Interviewer: The target is a DUF4333 domain-containing protein from Microlunatus, possibly just one domain of it: MNTAVMNAADQPVIAWPKITATLGTGAEQTVEGTLVINGVPHRCRAASTDLLRTGMIAKCTATAIMLGRPVRVEVIEAVQTDDRAPSQSWTLAVRPDGIVQELDSRGRIVGTGDDLLSIEGPCRGCGISTPVTSTRCTSCGTAEPLAVAADQQR

The starting minibinder is: QEYREELREELEERIDEELERENEKFQRKLQRKVERFARKLKKAGGSGGRSEIIDEYYEEIEEMNMEYMREFARKYKEEMRKIEEILEKLQ

Backbone model:
């Protein structure tokens, strides 16, 4: 059992820095969203909601690595139906090892997490499956291989 | 035991309040930078320098934010370490 996982289960994940991920519904071929990290907005777009989500997780993972601990992310997603119902929201812990776990209203991890794996997505340069912890694709060398934020693709 | 936990909570609360005030100051500084970026970009209009302006401001703002977060995390760790030292001396 990873010591960090055991400690997180008994203690709330620290709510600083404040991180908010807002995912909208997409136009025909793209979805857009905004990731706000400690007050700095990063506009994001991707070909699908899954790609957008994974890319946002990758940027949050980089923040967690920098801080050496999990970060708390508030996620707001638009409802997929034609109904004008309110968006759905939930709170996640994003860990430096790329594992994502759901938090309850008190910031504590829900469940054990024993079978969870690091999140992966396709490299934007070559398509190979790449962990969110990667700063560079091991196959094609693309920097920030899962990037969806405009400022990461410069 | 109970005295130690009450003291810990009080000390942690004071640190959290101080750090919240420091974060508020940083957010105002950040907002002023973002507003300056917006004006500079608007002034450039459709000129060939817009891409470079955008790159420069994102780099500056992102670096500023990352540096602040790094320093804040170090300060938080140090303050928590000091609290533990105080509490250990009371054993």
């Amino acid at each position: 059992m990873n010591t960090a996982v055991m400690n997180a289960a008994d203690q709330p994940v620290i709510a600083w820095p404040k991180i908010t991920a807002t995912l909208g519904t997409g136009a025909e071929q793209t979805v857009e969203g905004t990731l706000v990290i400690n007050g700095v907005p990063h506009r994001c777009r991707a070909a699908s909601t899954d790609l957008l989500r994974t890319g946002m997780i990758a940027k949050c993972t980089a923040t967690a690595i920098m801080l050496g601990r999990p970060v708390r992310v508030e996620v707001i997603e638009a409802v997929q139906t034609d109904d004008r119902a309110p968006s759905q929201s939930w709170t996640l812990a994003v860990r430096p090892d790329g594992i994502v776990q759901e938090l309850d209203s008190r910031g504590r991890i829900v469940g054990t997490g024993d079978d969870l794996l690091s999140i992966e997505g396709p490299c934007r340069g070559c398509g190979i499956s790449t962990p969110v912890t990667s700063t560079r694709c091991t196959s094609c060398g693309t920097a920030e291989p899962l990037a969806v934020a405009a400022d990461q693709q410069r | 035991q109970e005295y130690r936990e009450e003291l810990r909570e009080e000390l942690e609360e004071r640190i959290d309040e101080e750090l919240e005030r420091e974060n508020e100051k940083f957010q105002r500084k950040l907002q002023r930078k973002v507003e300056r970026f917006a004006r500079k970009l608007k002034k450039a209009g459709g000129s060939g320098g817009r891409s470079e302006i955008i790159d420069e401001y994102y780099e500056e703002i992102e670096e500023m934010n990352m540096e602040y977060m790094r320093e804040f995390a170090r300060k938080y760790k140090e303050e928590m370490r000091k609290i533990e030292e105080i509490l250990e001396k009371l054993q």

Designer: Every structure and every effect on binding discussed here is computed, not measured.

Interviewer: What does M69→I do in the binder's second helix?

Designer: The modelled interaction gets weaker. Methionine reaches the target's W16, P17, I37, N38 and M66, whereas isoleucine meets only M66 and L67. The shorter, branched side chain probably cannot span that patch. The starting design remains the reference.

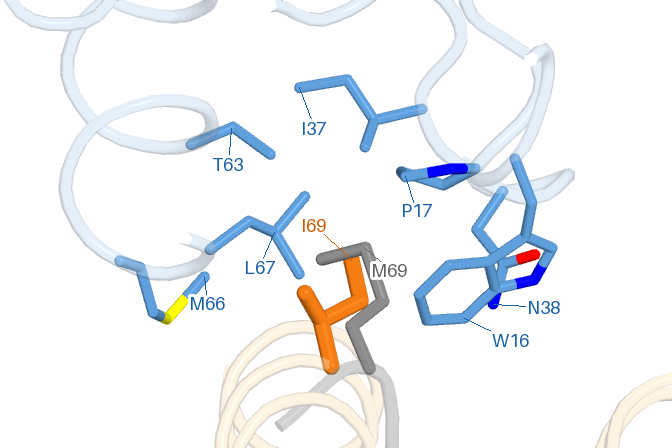
Binder M69→I, with the old side chain in gray, the new in orange and target residues, including W16, P17, I37, M66 and L67, in blue. The close-ups each come from a single predicted structure, whose polar contacts are dashed; the description keeps to bonds found in a majority of the models.

Interviewer: And L30→F, in the first helix?

Designer: That mutant scores far below the reference. Leucine rests against the target's G39 and V40, but with phenylalanine no reliable bound arrangement emerges. The ring may be too bulky there.

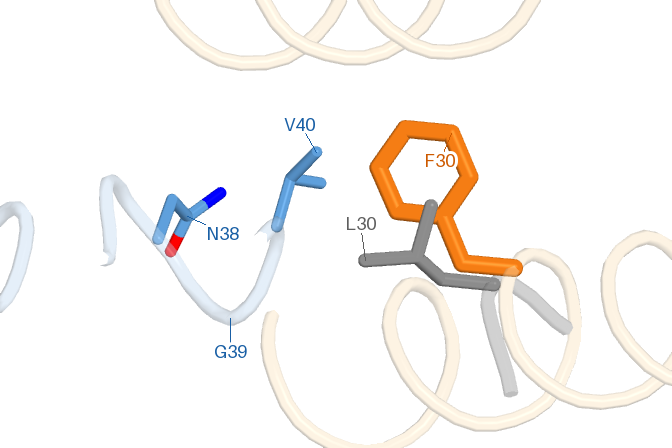
Binder L30→F beside target N38, G39 and V40.

Interviewer: How about N23→Y in the first helix with E59→R in the second?

Designer: Together they strengthen the modelled interaction, and this mutant becomes the reference. Asparagine only grazes the target's W16 and N38, while tyrosine lies against both and K18. Binder E59 brushes target R154, and its replacement holds no lasting contact. The binder also gains a salt bridge from E20 to target K18, and its F26 settles onto target N38 and V40. The broad tyrosine ring is a plausible contributor, but the pair shares the credit.

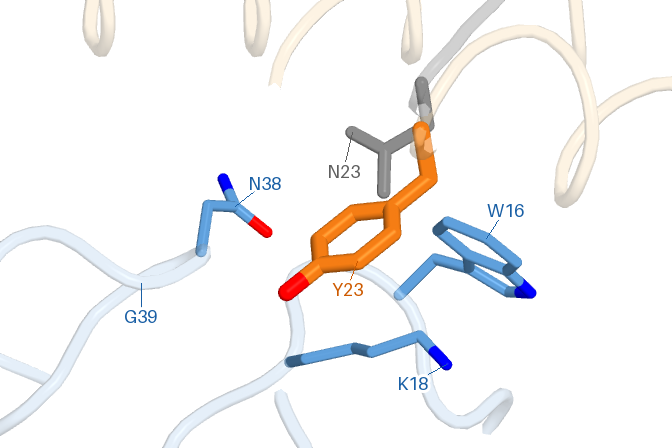
Binder N23→Y near target W16, K18 and N38.

Interviewer: What about L19→F and L30→I, both in the first helix?

Designer: The pair scores below the reference and is dropped. Phenylalanine turns a glancing contact with target W16 into real packing, but isoleucine nearly loses the hold leucine has on target V40. That loss may outweigh the gain, though the two effects cannot be separated.

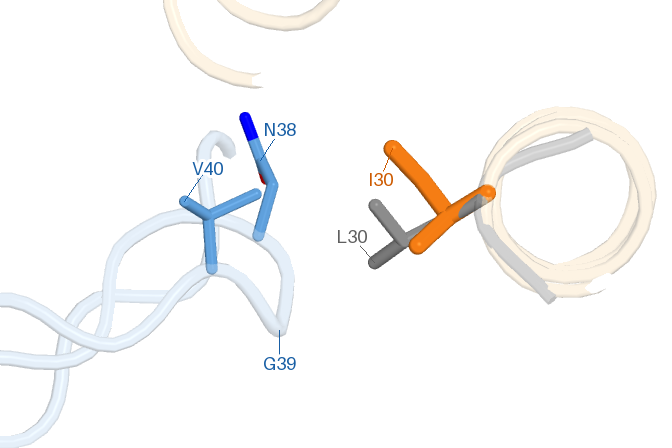
Binder L30→I with target N38, G39 and V40.

Interviewer: What happens with F72→L in the second helix?

Designer: The modelled interaction gets stronger, giving a new reference. Both side chains sit against target W16, and binder A73 now joins in. Leucine keeps the hydrophobic contact, and its smaller size perhaps lets the helix nestle closer to the tryptophan.

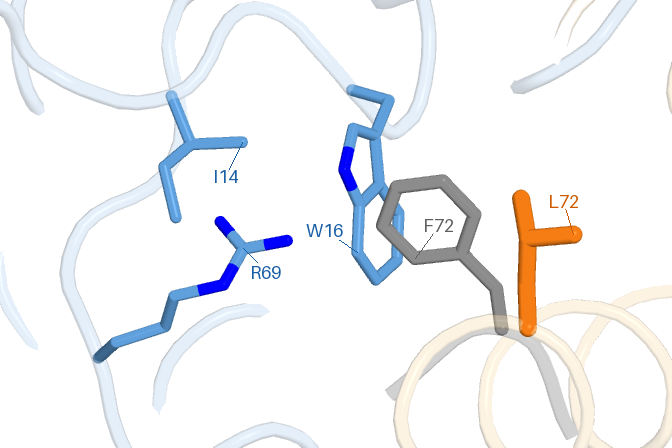
Binder F72→L near target I14 and W16.

Interviewer: And Y23→L combined with E62→D, one in each helix?

Designer: This mutant falls below the reference. Leucine still touches target K18 and N38, as tyrosine does. The shorter aspartate gives up glutamate's salt bridge to target K59 and leans on H42 instead. Binder Y68 gains packing and a hydrogen bond with target W16, but binder Q27 loses its hydrogen bond to the target's N38 backbone. Either substitution could be responsible.

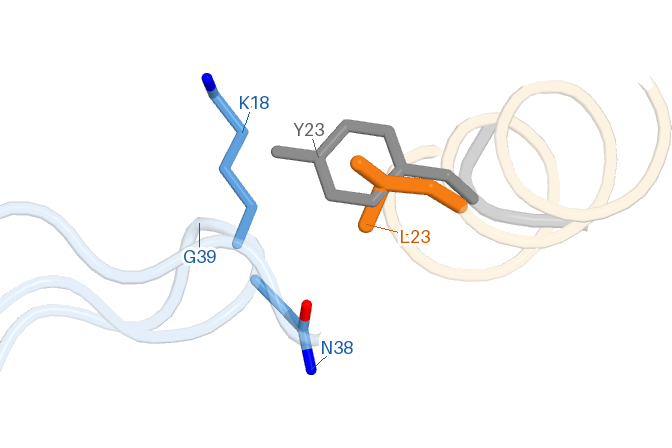
Binder Y23→L beside target K18, N38 and G39.

Interviewer: How does F26→Y fare in the first helix?

Designer: It makes the modelled interaction much weaker. Phenylalanine covers target N38 and V40, and the tyrosine version has no dependable placement on the target. The added hydroxyl may lack room or a hydrogen-bonding partner.

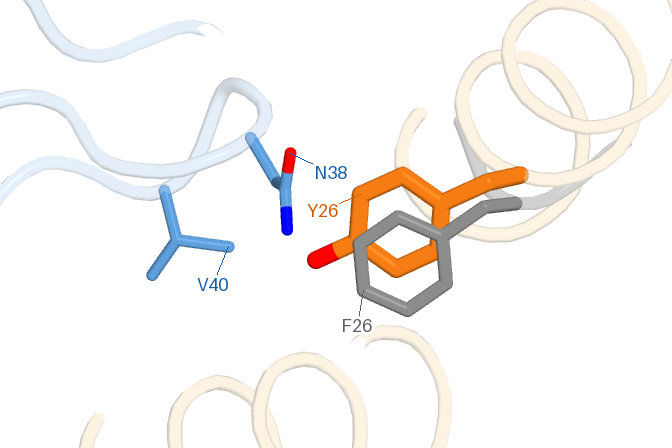
Binder F26→Y with target N38 and V40.

Interviewer: What about E20→G, earlier in that helix?

Designer: It scores about level with the reference, which stays. The salt bridge to target K18 disappears, and glycine just skims W16. Binder D16 gains a hydrogen bond to target W16, binder Y23 reaches the same tryptophan, and binder L72 meets target P17. Meanwhile, binder F26 and A73 let go of target V40 and W16, respectively. These shifts may cancel, and the salt bridge looks dispensable.

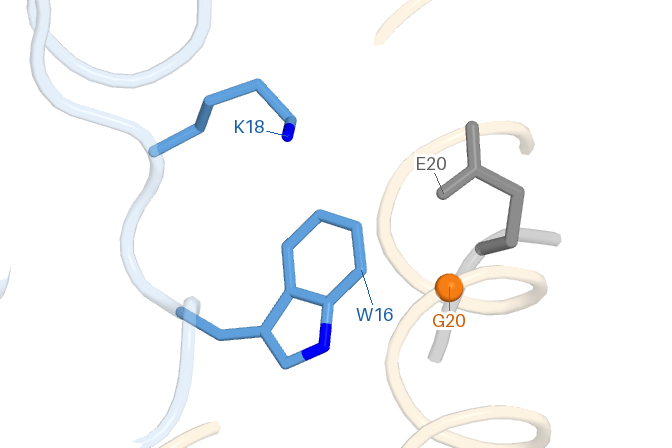
Binder E20→G near target W16 and K18.

Interviewer: And F26→L?

Designer: The mutant lands far below the reference. Phenylalanine's packing on target N38 and V40 gives way to an uncertain binding arrangement. Since both leucine and tyrosine do poorly, this spot seems to need a flat, wholly nonpolar ring.

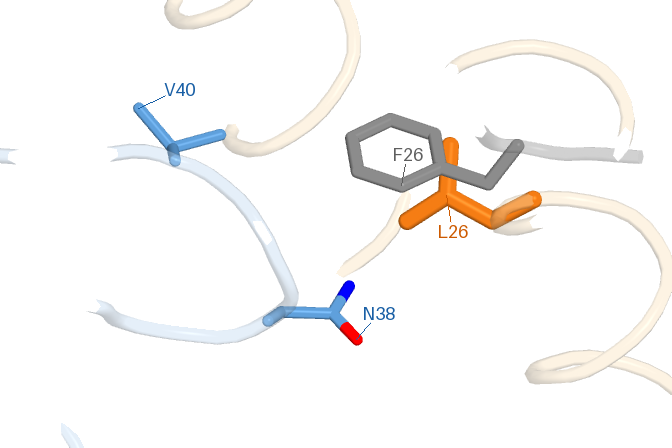
Binder F26→L beside target N38 and V40.

Interviewer: What comes of Y23→S with Y58→I, in the second helix?

Designer: The modelled interaction weakens sharply. In the reference, these tyrosines lie against target K18 and N38, and against target D151, respectively. Without them the binder finds no convincing position. Losing two broad rings probably removes too much contact surface, though their individual shares are unknown.

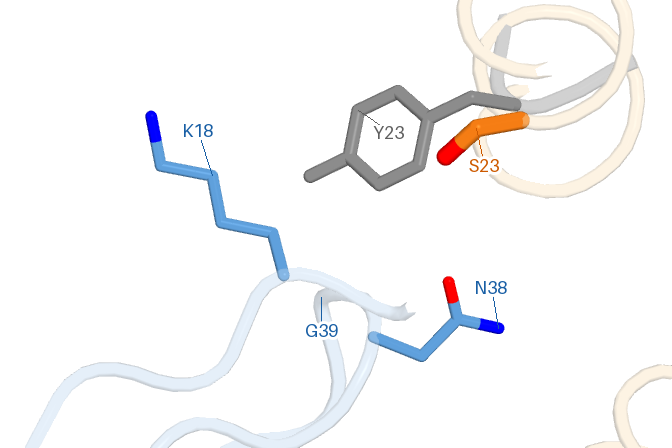
Binder Y23→S with target K18, N38 and G39.

Interviewer: How about F26→Q alongside N65→L, also in the second helix?

Designer: That combination scores far below the reference, and its complex cannot be modelled with confidence. Binder N65 normally hydrogen-bonds to the target's I37 backbone and to N38, while touching V40. Leucine's side chain cannot make those bonds, and glutamine puts a polar group where the ring covers N38 and V40. Either change might be enough.

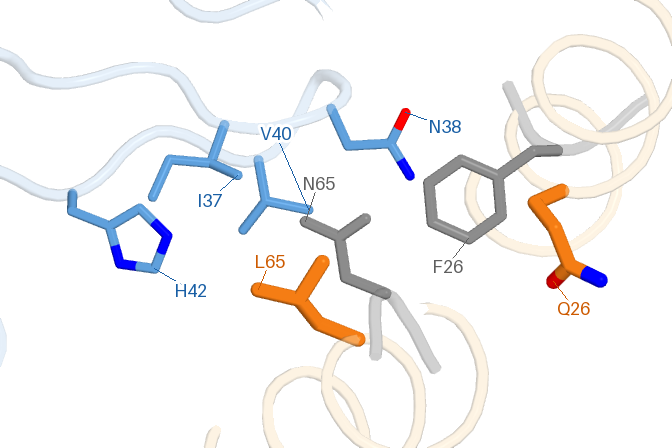
Binder F26→Q and N65→L around target I37, N38, V40 and H42.

Interviewer: What does M69→Q do?

Designer: A much weaker modelled interaction results, with no trustworthy docking. The reference's methionine fits among target P17, I37, T63 and M66. Glutamine has similar reach but a polar tip. Taken with the isoleucine result, this suggests the site needs both length and hydrophobicity.

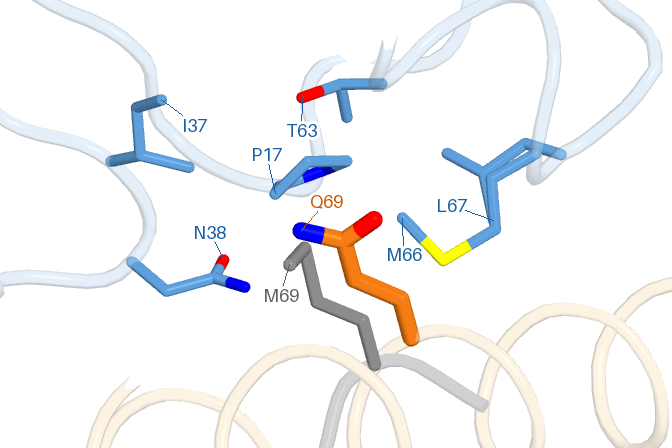
Binder M69→Q among target P17, I37, T63 and M66.

Interviewer: And Y23→L by itself?

Designer: It scores below the reference. Leucine keeps the contacts with target K18 and N38, but binder E20 loses its salt bridge to K18, and binder Q27 its hydrogen bond to the N38 backbone. That hydrogen bond vanishes in both Y23→L mutants, so tyrosine may help hold the first helix in position.

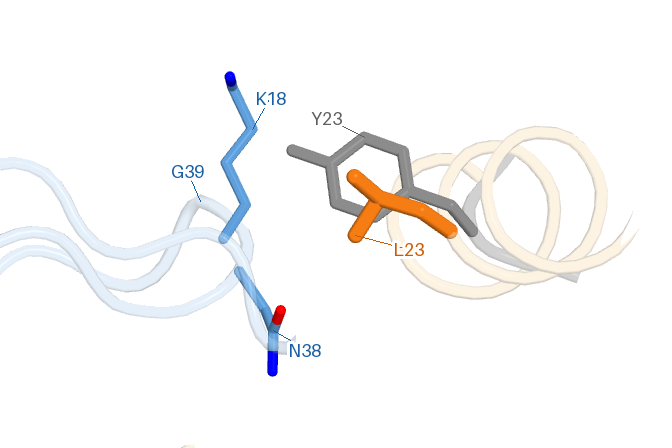
Binder Y23→L near target K18, N38 and G39.

Interviewer: What about F26→Y together with L30→V?

Designer: The modelled interaction is far weaker. Both original residues touch target V40, with F26 also covering N38, and the mutant has no well-defined bound position. F26→Y alone already does this, so we learn only that the smaller valine fails to compensate.

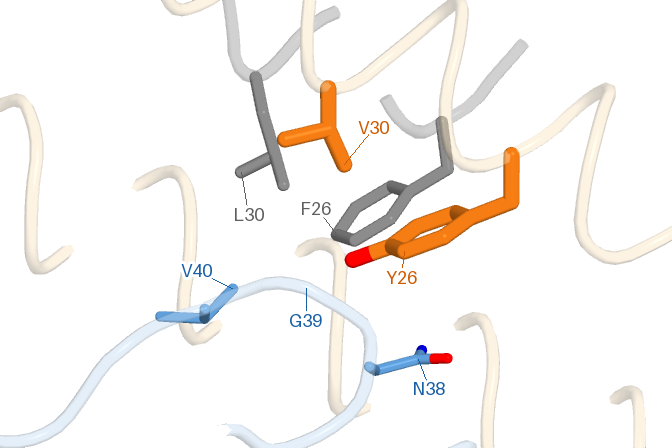
Binder F26→Y and L30→V beside target N38, G39 and V40.

Interviewer: And V34→R, further along the first helix?

Designer: This one scores above the reference and replaces it. Valine makes no consistent contact, and arginine only brushes target G39. Elsewhere, binder Y58 gains packing against target Q152, and binder Y68 a hydrogen bond to target W16. The effect may be indirect, since arginine's own contact hardly explains it.

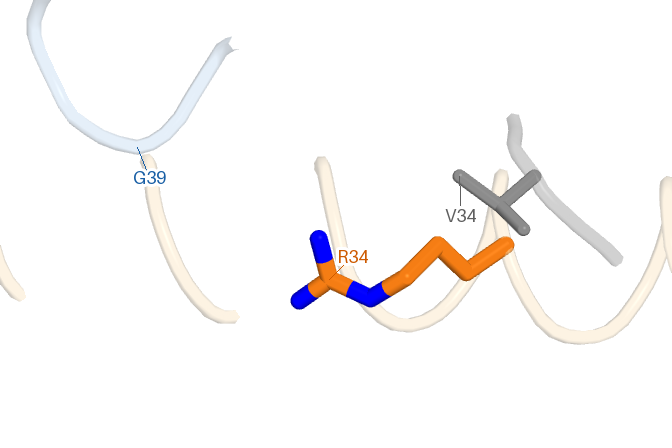
Binder V34→R near target G39.

Interviewer: Which design comes out best overall?

Designer: The one carrying N23→Y, V34→R, E59→R and F72→L. It scores far above the starting design, and its interface is predicted with confidence: QEYREELREELEERIDEELEREYEKFQRKLQRKRERFARKLKKAGGSGGRSEIIDEYYREIEEMNMEYMRELARKYKEEMRKIEEILEKLQ

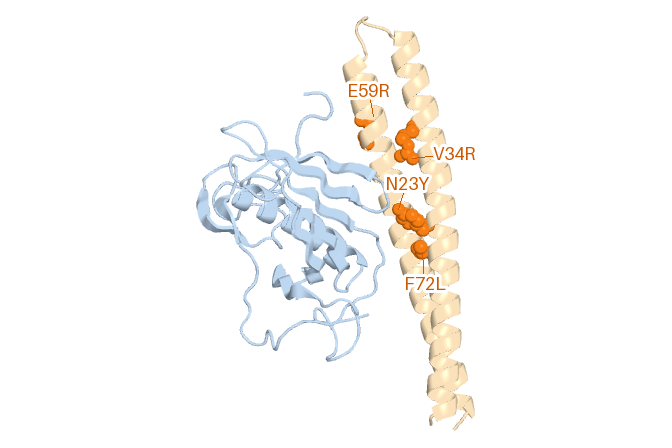
The whole final complex, with the target in pale blue, the binder in pale orange and side chains that differ from the start as orange spheres.

Interviewer: So what does this target want from a binder?

Designer: The predictions favor close coverage of the target's I37 to V40 stretch. The binder supplies phenylalanine at 26, leucine at 30 and tyrosine at 23, which also reaches target K18. Its Q27 and N65 add hydrogen bonds, including to the target's backbone, although neither is varied alone.

They also favor a long, flexible, nonpolar methionine at binder position 69, among target W16, P17, I37, T63 and M66, and leucine over phenylalanine at 72, against W16. Binder E62 pairs with target K59, and arginine is preferred to valine at binder position 34, for unclear reasons.

What to avoid, by these predictions, is a hydroxyl or a non-aromatic replacement at binder position 26, a bulky ring at 30, a smaller side chain at 23, and a branched or polar one at 69.